User: How does a binder grip a patch made mostly of alanines, leucines and exposed backbone, with acidic residues around its rim? That is the problem on this bacterial VOC family protein.

The target: MAHLVTSIAHIGIRVHDLTRAEAFYALLGFEHVMGPVGPEPVAIISHPAGIEINLVLNAPAADTPNVLMDVPVKKPGITHFALRVTDLEAVQALLEGAGVTVTEGPINFPNGGRAFFVRDPDGNVVELNWAPKAAS

The starting 80-residue minibinder: MKRKMSEETKEDLRRLKKIAKTGKDGDEEAVELIYRIAKNYLGFEHLTKKALRKAAKAGYVTIEGVKKFAEFLEKRLKEE

Computed backbone of the complex, before any changes:
Amino acid sequence: MAHLVTSIAHIGIRVHDLTRAEAFYALLGFEHVMGPVGPEPVAIISHPAGIEINLVLNAPAADTPNVLMDVPVKKPGITHFALRVTDLEAVQALLEGAGVTVTEGPINFPNGGRAFFVRDPDGNVVELNWAPKAAS
Amino acid sequence: MKRKMSEETKEDLRRLKKIAKTGKDGDEEAVELIYRIAKNYLGFEHLTKKALRKAAKAGYVTIEGVKKFAEFLEKRLKEE
Repeated sequence: MAHLVTSIAHIGIRVHDLTRAEAFYALLGFEHVMGPVGPEPVAIISHPAGIEINLVLNAPAADTPNVLMDVPVKKPGITHFALRVTDLEAVQALLEGAGVTVTEGPINFPNGGRAFFVRDPDGNVVELNWAPKAAS
Repeated sequence: MKRKMSEETKEDLRRLKKIAKTGKDGDEEAVELIYRIAKNYLGFEHLTKKALRKAAKAGYVTIEGVKKFAEFLEKRLKEE
């Protein structure tokens, strides 16, 4: 059966520094694929599980707060993205061992799923998400 | 799903604990051991050694991080 929309192609996030961002996402298994290219410019990183992130490199000077999460007035926008993981505690141990701070969680959801949240080096919010297998 | 720790992984953990006591940030053996344990015991099938080396060059894979990771693994072993 063919569907008009079939999957997420990528997530675009803005970062201040390519090297710093790539080092963070490398902990989670992402690798550089292409770029920087184009007028922004953009670099592409990919996880072999089929996840692509576009790193947009036109952020202003460092130390700018997250425009959605770190400001007093809440506005509509994309607040975070989530990465499905097979072992939540193991990923948390790896990230915390690498000096990444858990900013929220672990949280237990009513469906038995669990998640925690971290920030990449530029303040983008990343959720690490585990779901029980039995649901489907 | 938690795997049972193999004898190979137990030996890798013993070596990692030694590095946690005497090694330096970015230790290449620590990178190798973290990679092997993550892939073989924790099931991170798509993690690569190249990715961990990149992280290590950027200041991740610190001795404090190695120690925390080893403590997590010891906890998993005791729970068996």

Advisor: It has to cover the nonpolar surface without leaving polar groups buried and unpaired. Every structure and binding effect here is inferred by computation, not observed.

At the start, binder helix 3 and Y60 lie against the target's A23 to L27 stretch, while helix 4 follows target E89 to G97. Binder H46 reaches target H47, and binder K54 and R76 form salt bridges with target E22 and D87, respectively. Each mutant is made from, and compared with, the best design so far, called the template.

User: Does the F72R mutant gain or lose affinity?

Advisor: Neither; predicted affinity is about conserved. Phenylalanine in helix 4 covers target E89, A90 and A93. Arginine lies along target Q92 and A93 and pairs with E96, which may offset the lost packing in this template.

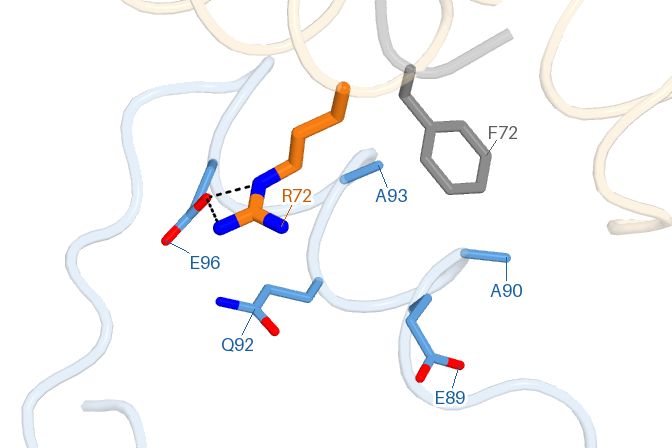
F72R, with the old side chain gray, the new one orange, and target E89, A90, Q92, A93 and E96 blue. Here and below, any dashes link polar atoms that lie close in one sampled model; only those that persist from model to model count as bonds in the text.

User: With H46Y, would the complex be more or less stable?

Advisor: About equally stable, as modelled, so the template stays. Either ring at this loop position rests against target H47, P48 and A49, and tyrosine finds no new partner.

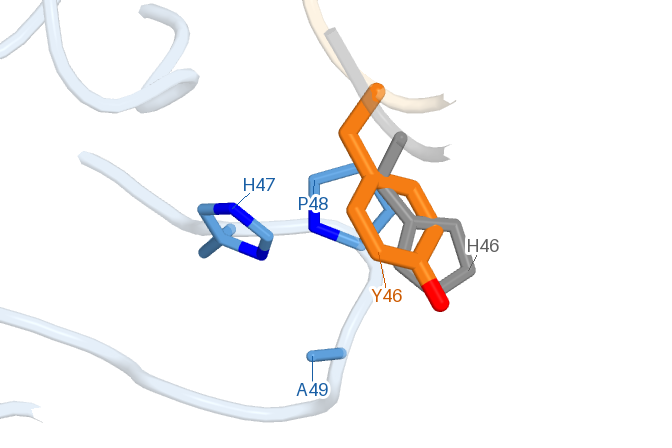
H46Y beside target H47, P48 and A49.

User: Do F44Y, A55L and K75R together favour binding?

Advisor: They favour predicted binding, and this mutant becomes the template. The binder shifts, taking loop residue 44 from target A90 and V91 to L27 and L94. In helix 3, leucine adds target A23 and F24 to alanine's contact with L27. In helix 4, R75 pairs with target E89, where lysine had no steady partner. Binder H46 also gains a hydrogen bond to target E31. This mutant alone cannot apportion the credit.

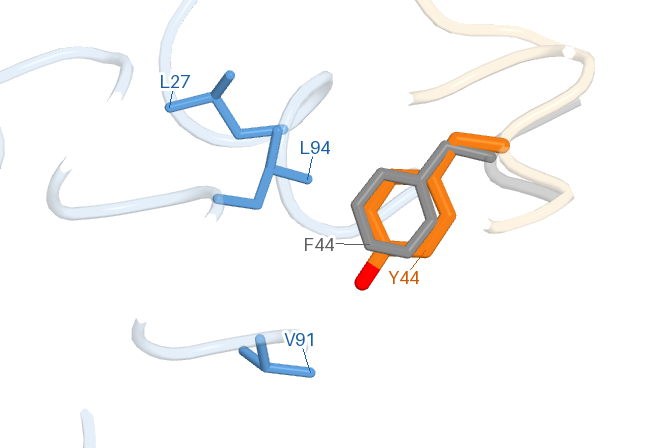
F44Y near target L27, V91 and L94, with the old binder laid onto the new pose.

User: Does reversing one swap, L55A, strengthen binding?

Advisor: No, predicted binding weakens, so leucine stays. Alanine keeps target L27 but no longer reaches A23 or F24, and binder H46 loses its bond to target E31. Leucine's reach seems useful in this template.

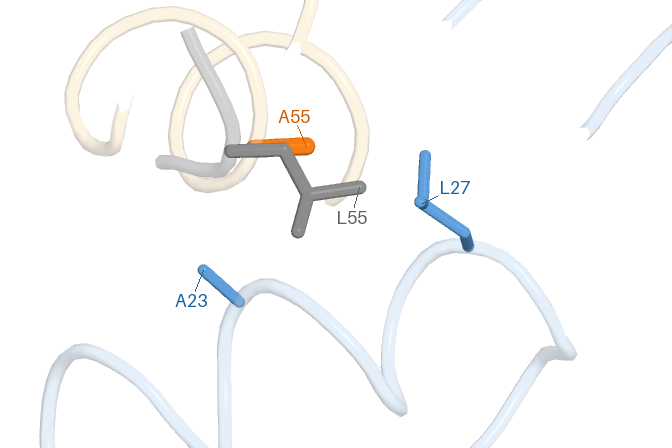
L55A near target A23 and L27, with the old binder laid onto the new pose.

User: Is L42F with L47Y and F72V an upgrade or a downgrade?

Advisor: A predicted downgrade. F42 in helix 2 meets target A90 and L94 more fully than leucine did. Loop residue 47 trades target A26 for L94, hydrogen bonding to its backbone. However, V72 gives up target A90, and binder H46 lets go of target E31. Those losses may outweigh the gains.

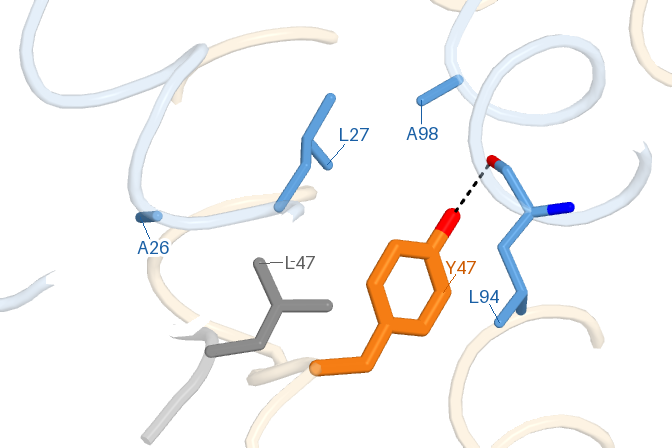
L47Y among target A26, L27, L94 and A98.

User: Hypothetically, would A38W leave this binder worse at gripping the target, or better?

Advisor: Far worse, by prediction. Alanine in helix 2 only grazes target L94, and with tryptophan the binder cannot be placed reliably. There may be no room for so large a ring, but there are no dependable contacts to confirm that.

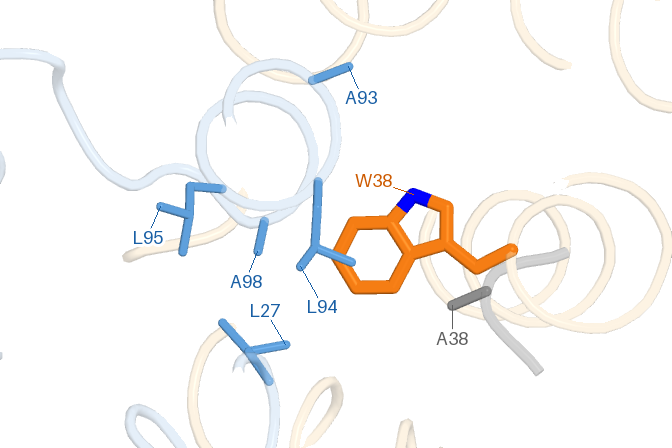
A38W with target L27, A93, L94, L95 and A98.

User: On the current template, does F72R gain or lose affinity?

Advisor: It loses a great deal of computed affinity. Arginine again leaves target E89 and A90 for Q92 and E96. This time, though, salt bridges from binder K68 to target E96 and binder R76 to target E89 disappear, despite a new one from binder K2 to that same E89. Arginine may be disrupting this template's charge pairing.

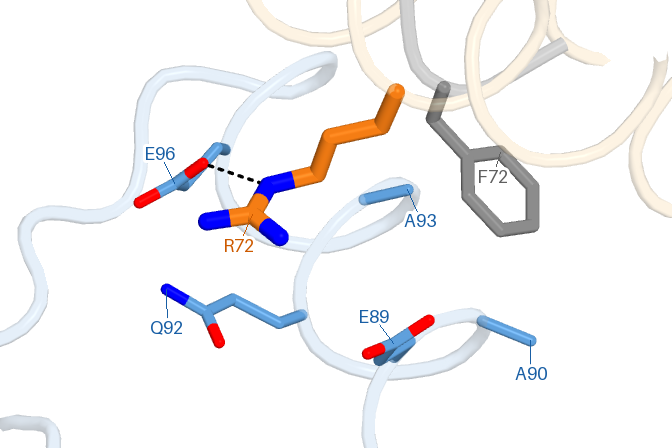
F72R beside target E89, A90, Q92, A93 and E96.

User: Would A51S, G65I and K68R make the complex more or less stable?

Advisor: Much less stable in the prediction, with no trustworthy arrangement of the two chains. In the template, binder A51 touches target A23, while in helix 4 K68 pairs with target E96 and G65 skims E96 and G97. A branched side chain replacing glycine could force the helices apart, though that swap is not isolated.

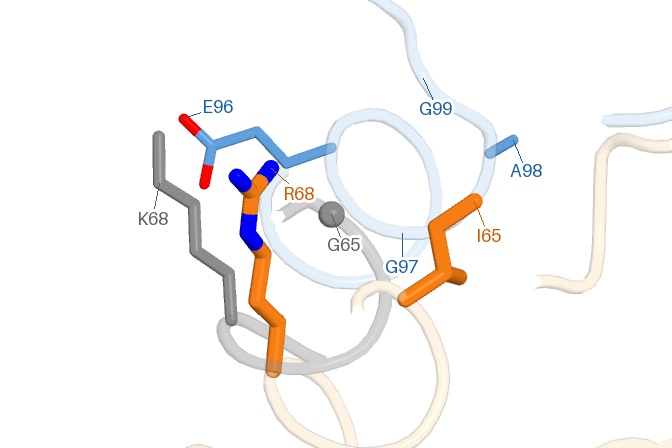
G65I and K68R near target E96, G97, A98 and G99.

User: Do H46E and V61F favour or disfavour binding?

Advisor: They favour modelled binding, and both loop swaps enter the template. Residue 46 leaves target E31 to sit against G29, H47 and P48, hydrogen bonding to H47. A carboxylate plausibly suits that histidine better than it would another acid. F61 keeps valine's backbone hydrogen bond to target A98 and extends over G97. Either swap could be responsible.

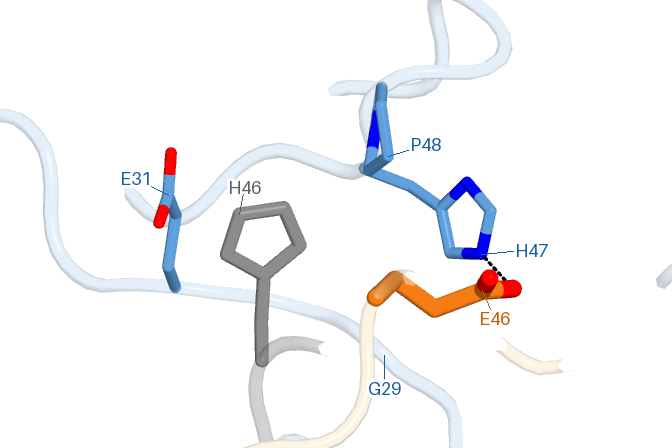
H46E with target G29, E31, H47 and P48.

User: Do K2L, I34V and E46G bring about stronger binding?

Advisor: No, predicted binding weakens sharply. Before and after, loop residue 2 only brushes target D87, as residue 34 in helix 2 does target L94. The clearest change is at 46, where glycine forfeits the hydrogen bond to target H47 and the surrounding packing. That is the likeliest cause, though unproven.

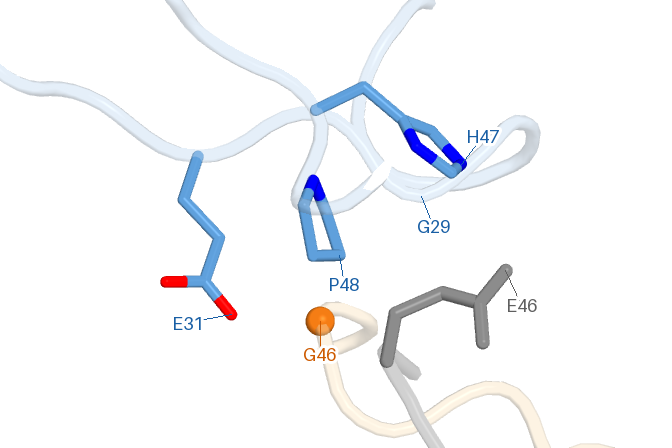
E46G beside target G29, E31, H47 and P48.

User: Is E46L with R75V an upgrade or a downgrade?

Advisor: A large downgrade, as computed. Leucine still touches target G29 and P48, but its side chain cannot hydrogen bond to H47. Valine drops the salt bridge to target E89, and binder R76 loses its own. Both swaps remove polar partners from the rim, which probably explains the cost.

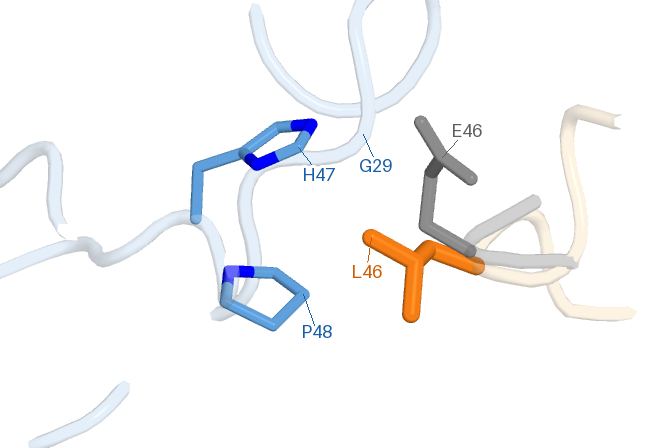
E46L near target G29, H47 and P48.

User: Would L42P, L55A and F61Y make this binder better or worse?

Advisor: Binding is expected to be far worse. Proline loses leucine's contact with target A90, and residue 55 loses target A23. Y61 retains phenylalanine's contacts and adds target L27. Proline lacks a backbone NH and may distort helix 2, but the swaps cannot be separated here.

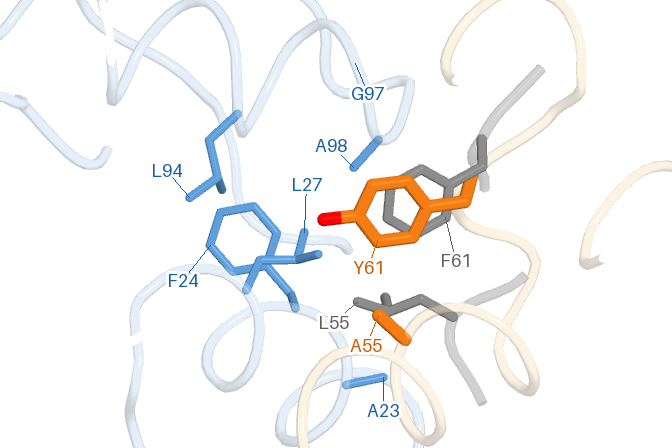
F61Y and L55A with target A23, F24, L27, L94, G97 and A98.

User: Does F69V with R76Q gain or lose affinity?

Advisor: It loses heavily in predicted affinity. F69 covers target A93 and L94, whereas valine hardly reaches the surface. R76 pairs with target D87 and E89, whereas neutral glutamine holds neither. Helix 4 thus gives up both packing and charge pairing, and either could matter.

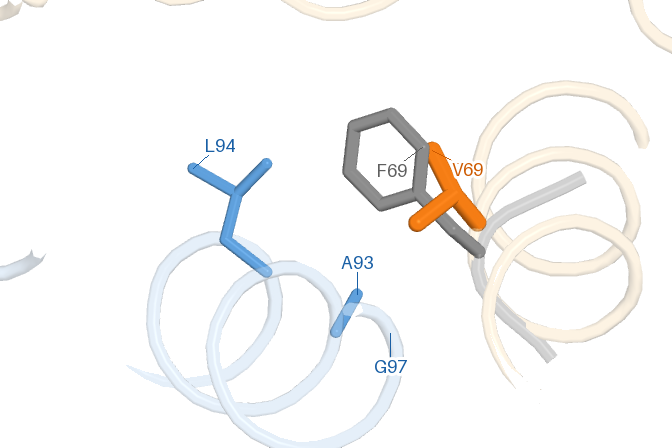
F69V facing target A93, L94 and G97.

User: If L55A alone went into this template, would the complex be more or less stable?

Advisor: More stable, as modelled, so alanine is carried forward. It keeps target L27 and releases A23, which binder K54 and Y60 now cover. K54 also pairs with target E22. This swap hurt before E46 and F61 arrived, so the preferred size seems to depend on whether neighbours take over leucine's contacts.

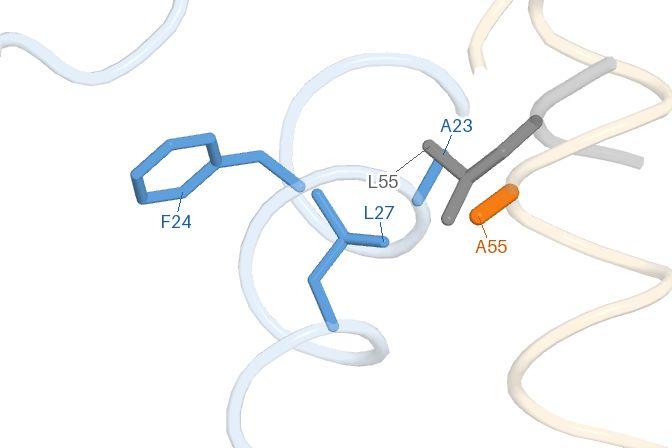
L55A beside target A23, F24 and L27.

User: Do A51F, G65N and F72V favour or disfavour binding?

Advisor: They strongly disfavour predicted binding. F51 in helix 3 spreads from target A26 to G29, F30 and E31, and N65 hydrogen bonds to the backbone of target A98. Both replace residues that made little contact. Meanwhile V72 nearly leaves the surface, and binder R76 loses target E89. The added contacts may not compensate, or the added bulk may itself hurt.

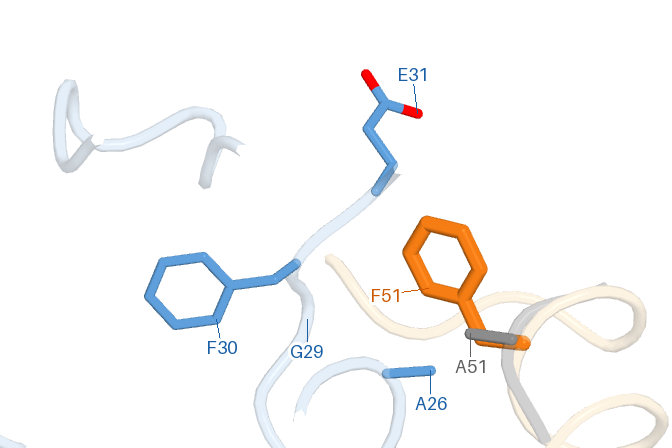
A51F with target A26, G29, F30 and E31.

User: Does I34Y bring about stronger binding?

Advisor: Yes, stronger binding is predicted, and this becomes the template. Isoleucine in helix 2 scarcely reaches target L94. Tyrosine lies against target L94 and G97 and hydrogen bonds to the L94 backbone. Binder Y44 also gains bonds to the backbone of target L27 and G29. A ring tipped with a hydroxyl seems suited to nonpolar surface bordered by exposed backbone.

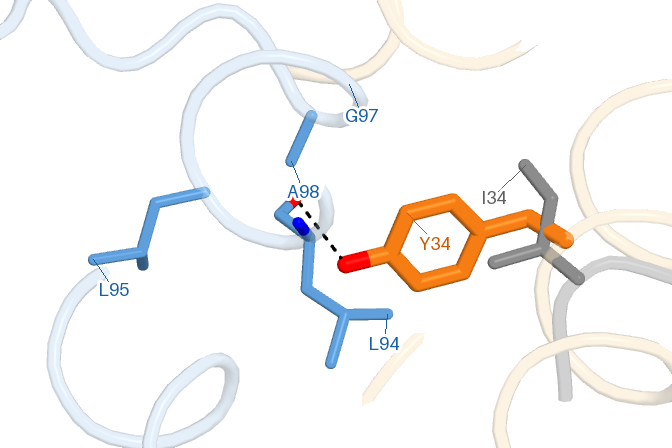
I34Y near target L94, L95, G97 and A98.

User: Is V66S an upgrade or a downgrade?

Advisor: Neither; it is a predicted sideways move, and valine stays. Both side chains in helix 4 only skim target G97, so the interface changes little.

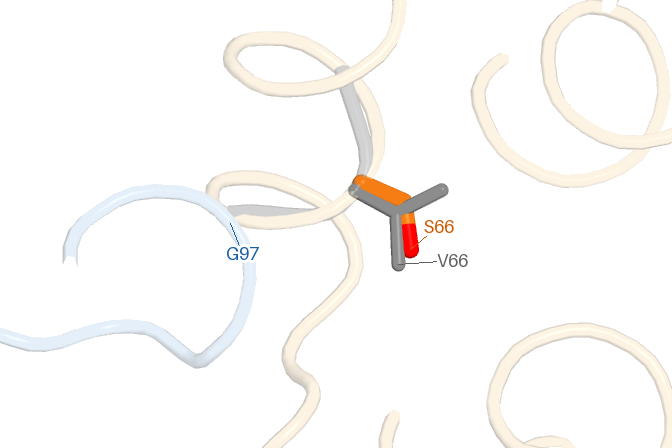
V66S beside target G97.

User: Which design comes out best, and what does this target want?

Advisor: The best carries I34Y, F44Y, H46E, V61F and K75R. Its interface is confidently modelled, and it is predicted to bind far better than the start.

Its sequence: MKRKMSEETKEDLRRLKKIAKTGKDGDEEAVELYYRIAKNYLGYEELTKKALRKAAKAGYFTIEGVKKFAEFLERRLKEE

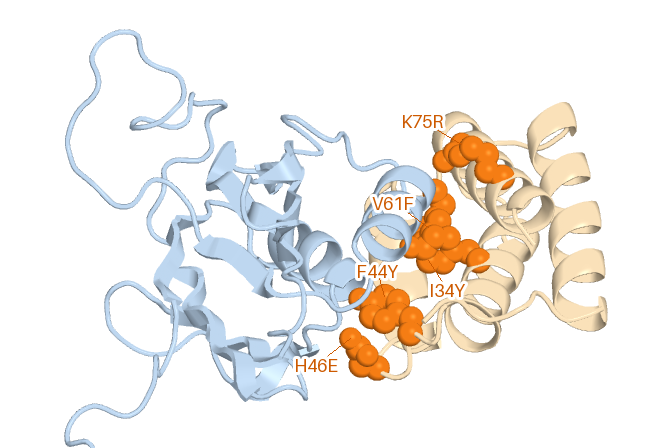
The final complex, with the target pale blue, the binder pale orange and side chains that differ from the start as orange spheres.

The predictions favour aromatic cover over the nonpolar centre. Binder Y60 and F61 cover target L27 and A98, F69 and F72 surround target A93, and L42 meets target L94. Binder Y34 and Y44 combine packing with hydrogen bonds to the target's backbone, though only Y34's benefit is isolated.

At the rim they favour polar partners: binder E46 for target H47, K54 for target E22, and R76 for target D87 and E89. Binder K2 also pairs with target E89, while R75 ends up without a steady contact. Position 55 favours alanine here, but leucine in an earlier setting.

They disfavour tryptophan at 38, and arginine at 72 is neutral at best. With less certainty, because the swaps came in groups, they also disfavour bulk at 51 or 65, proline at 42, valine at 69 or 72, glycine or leucine at 46, and loss of the charge at 76.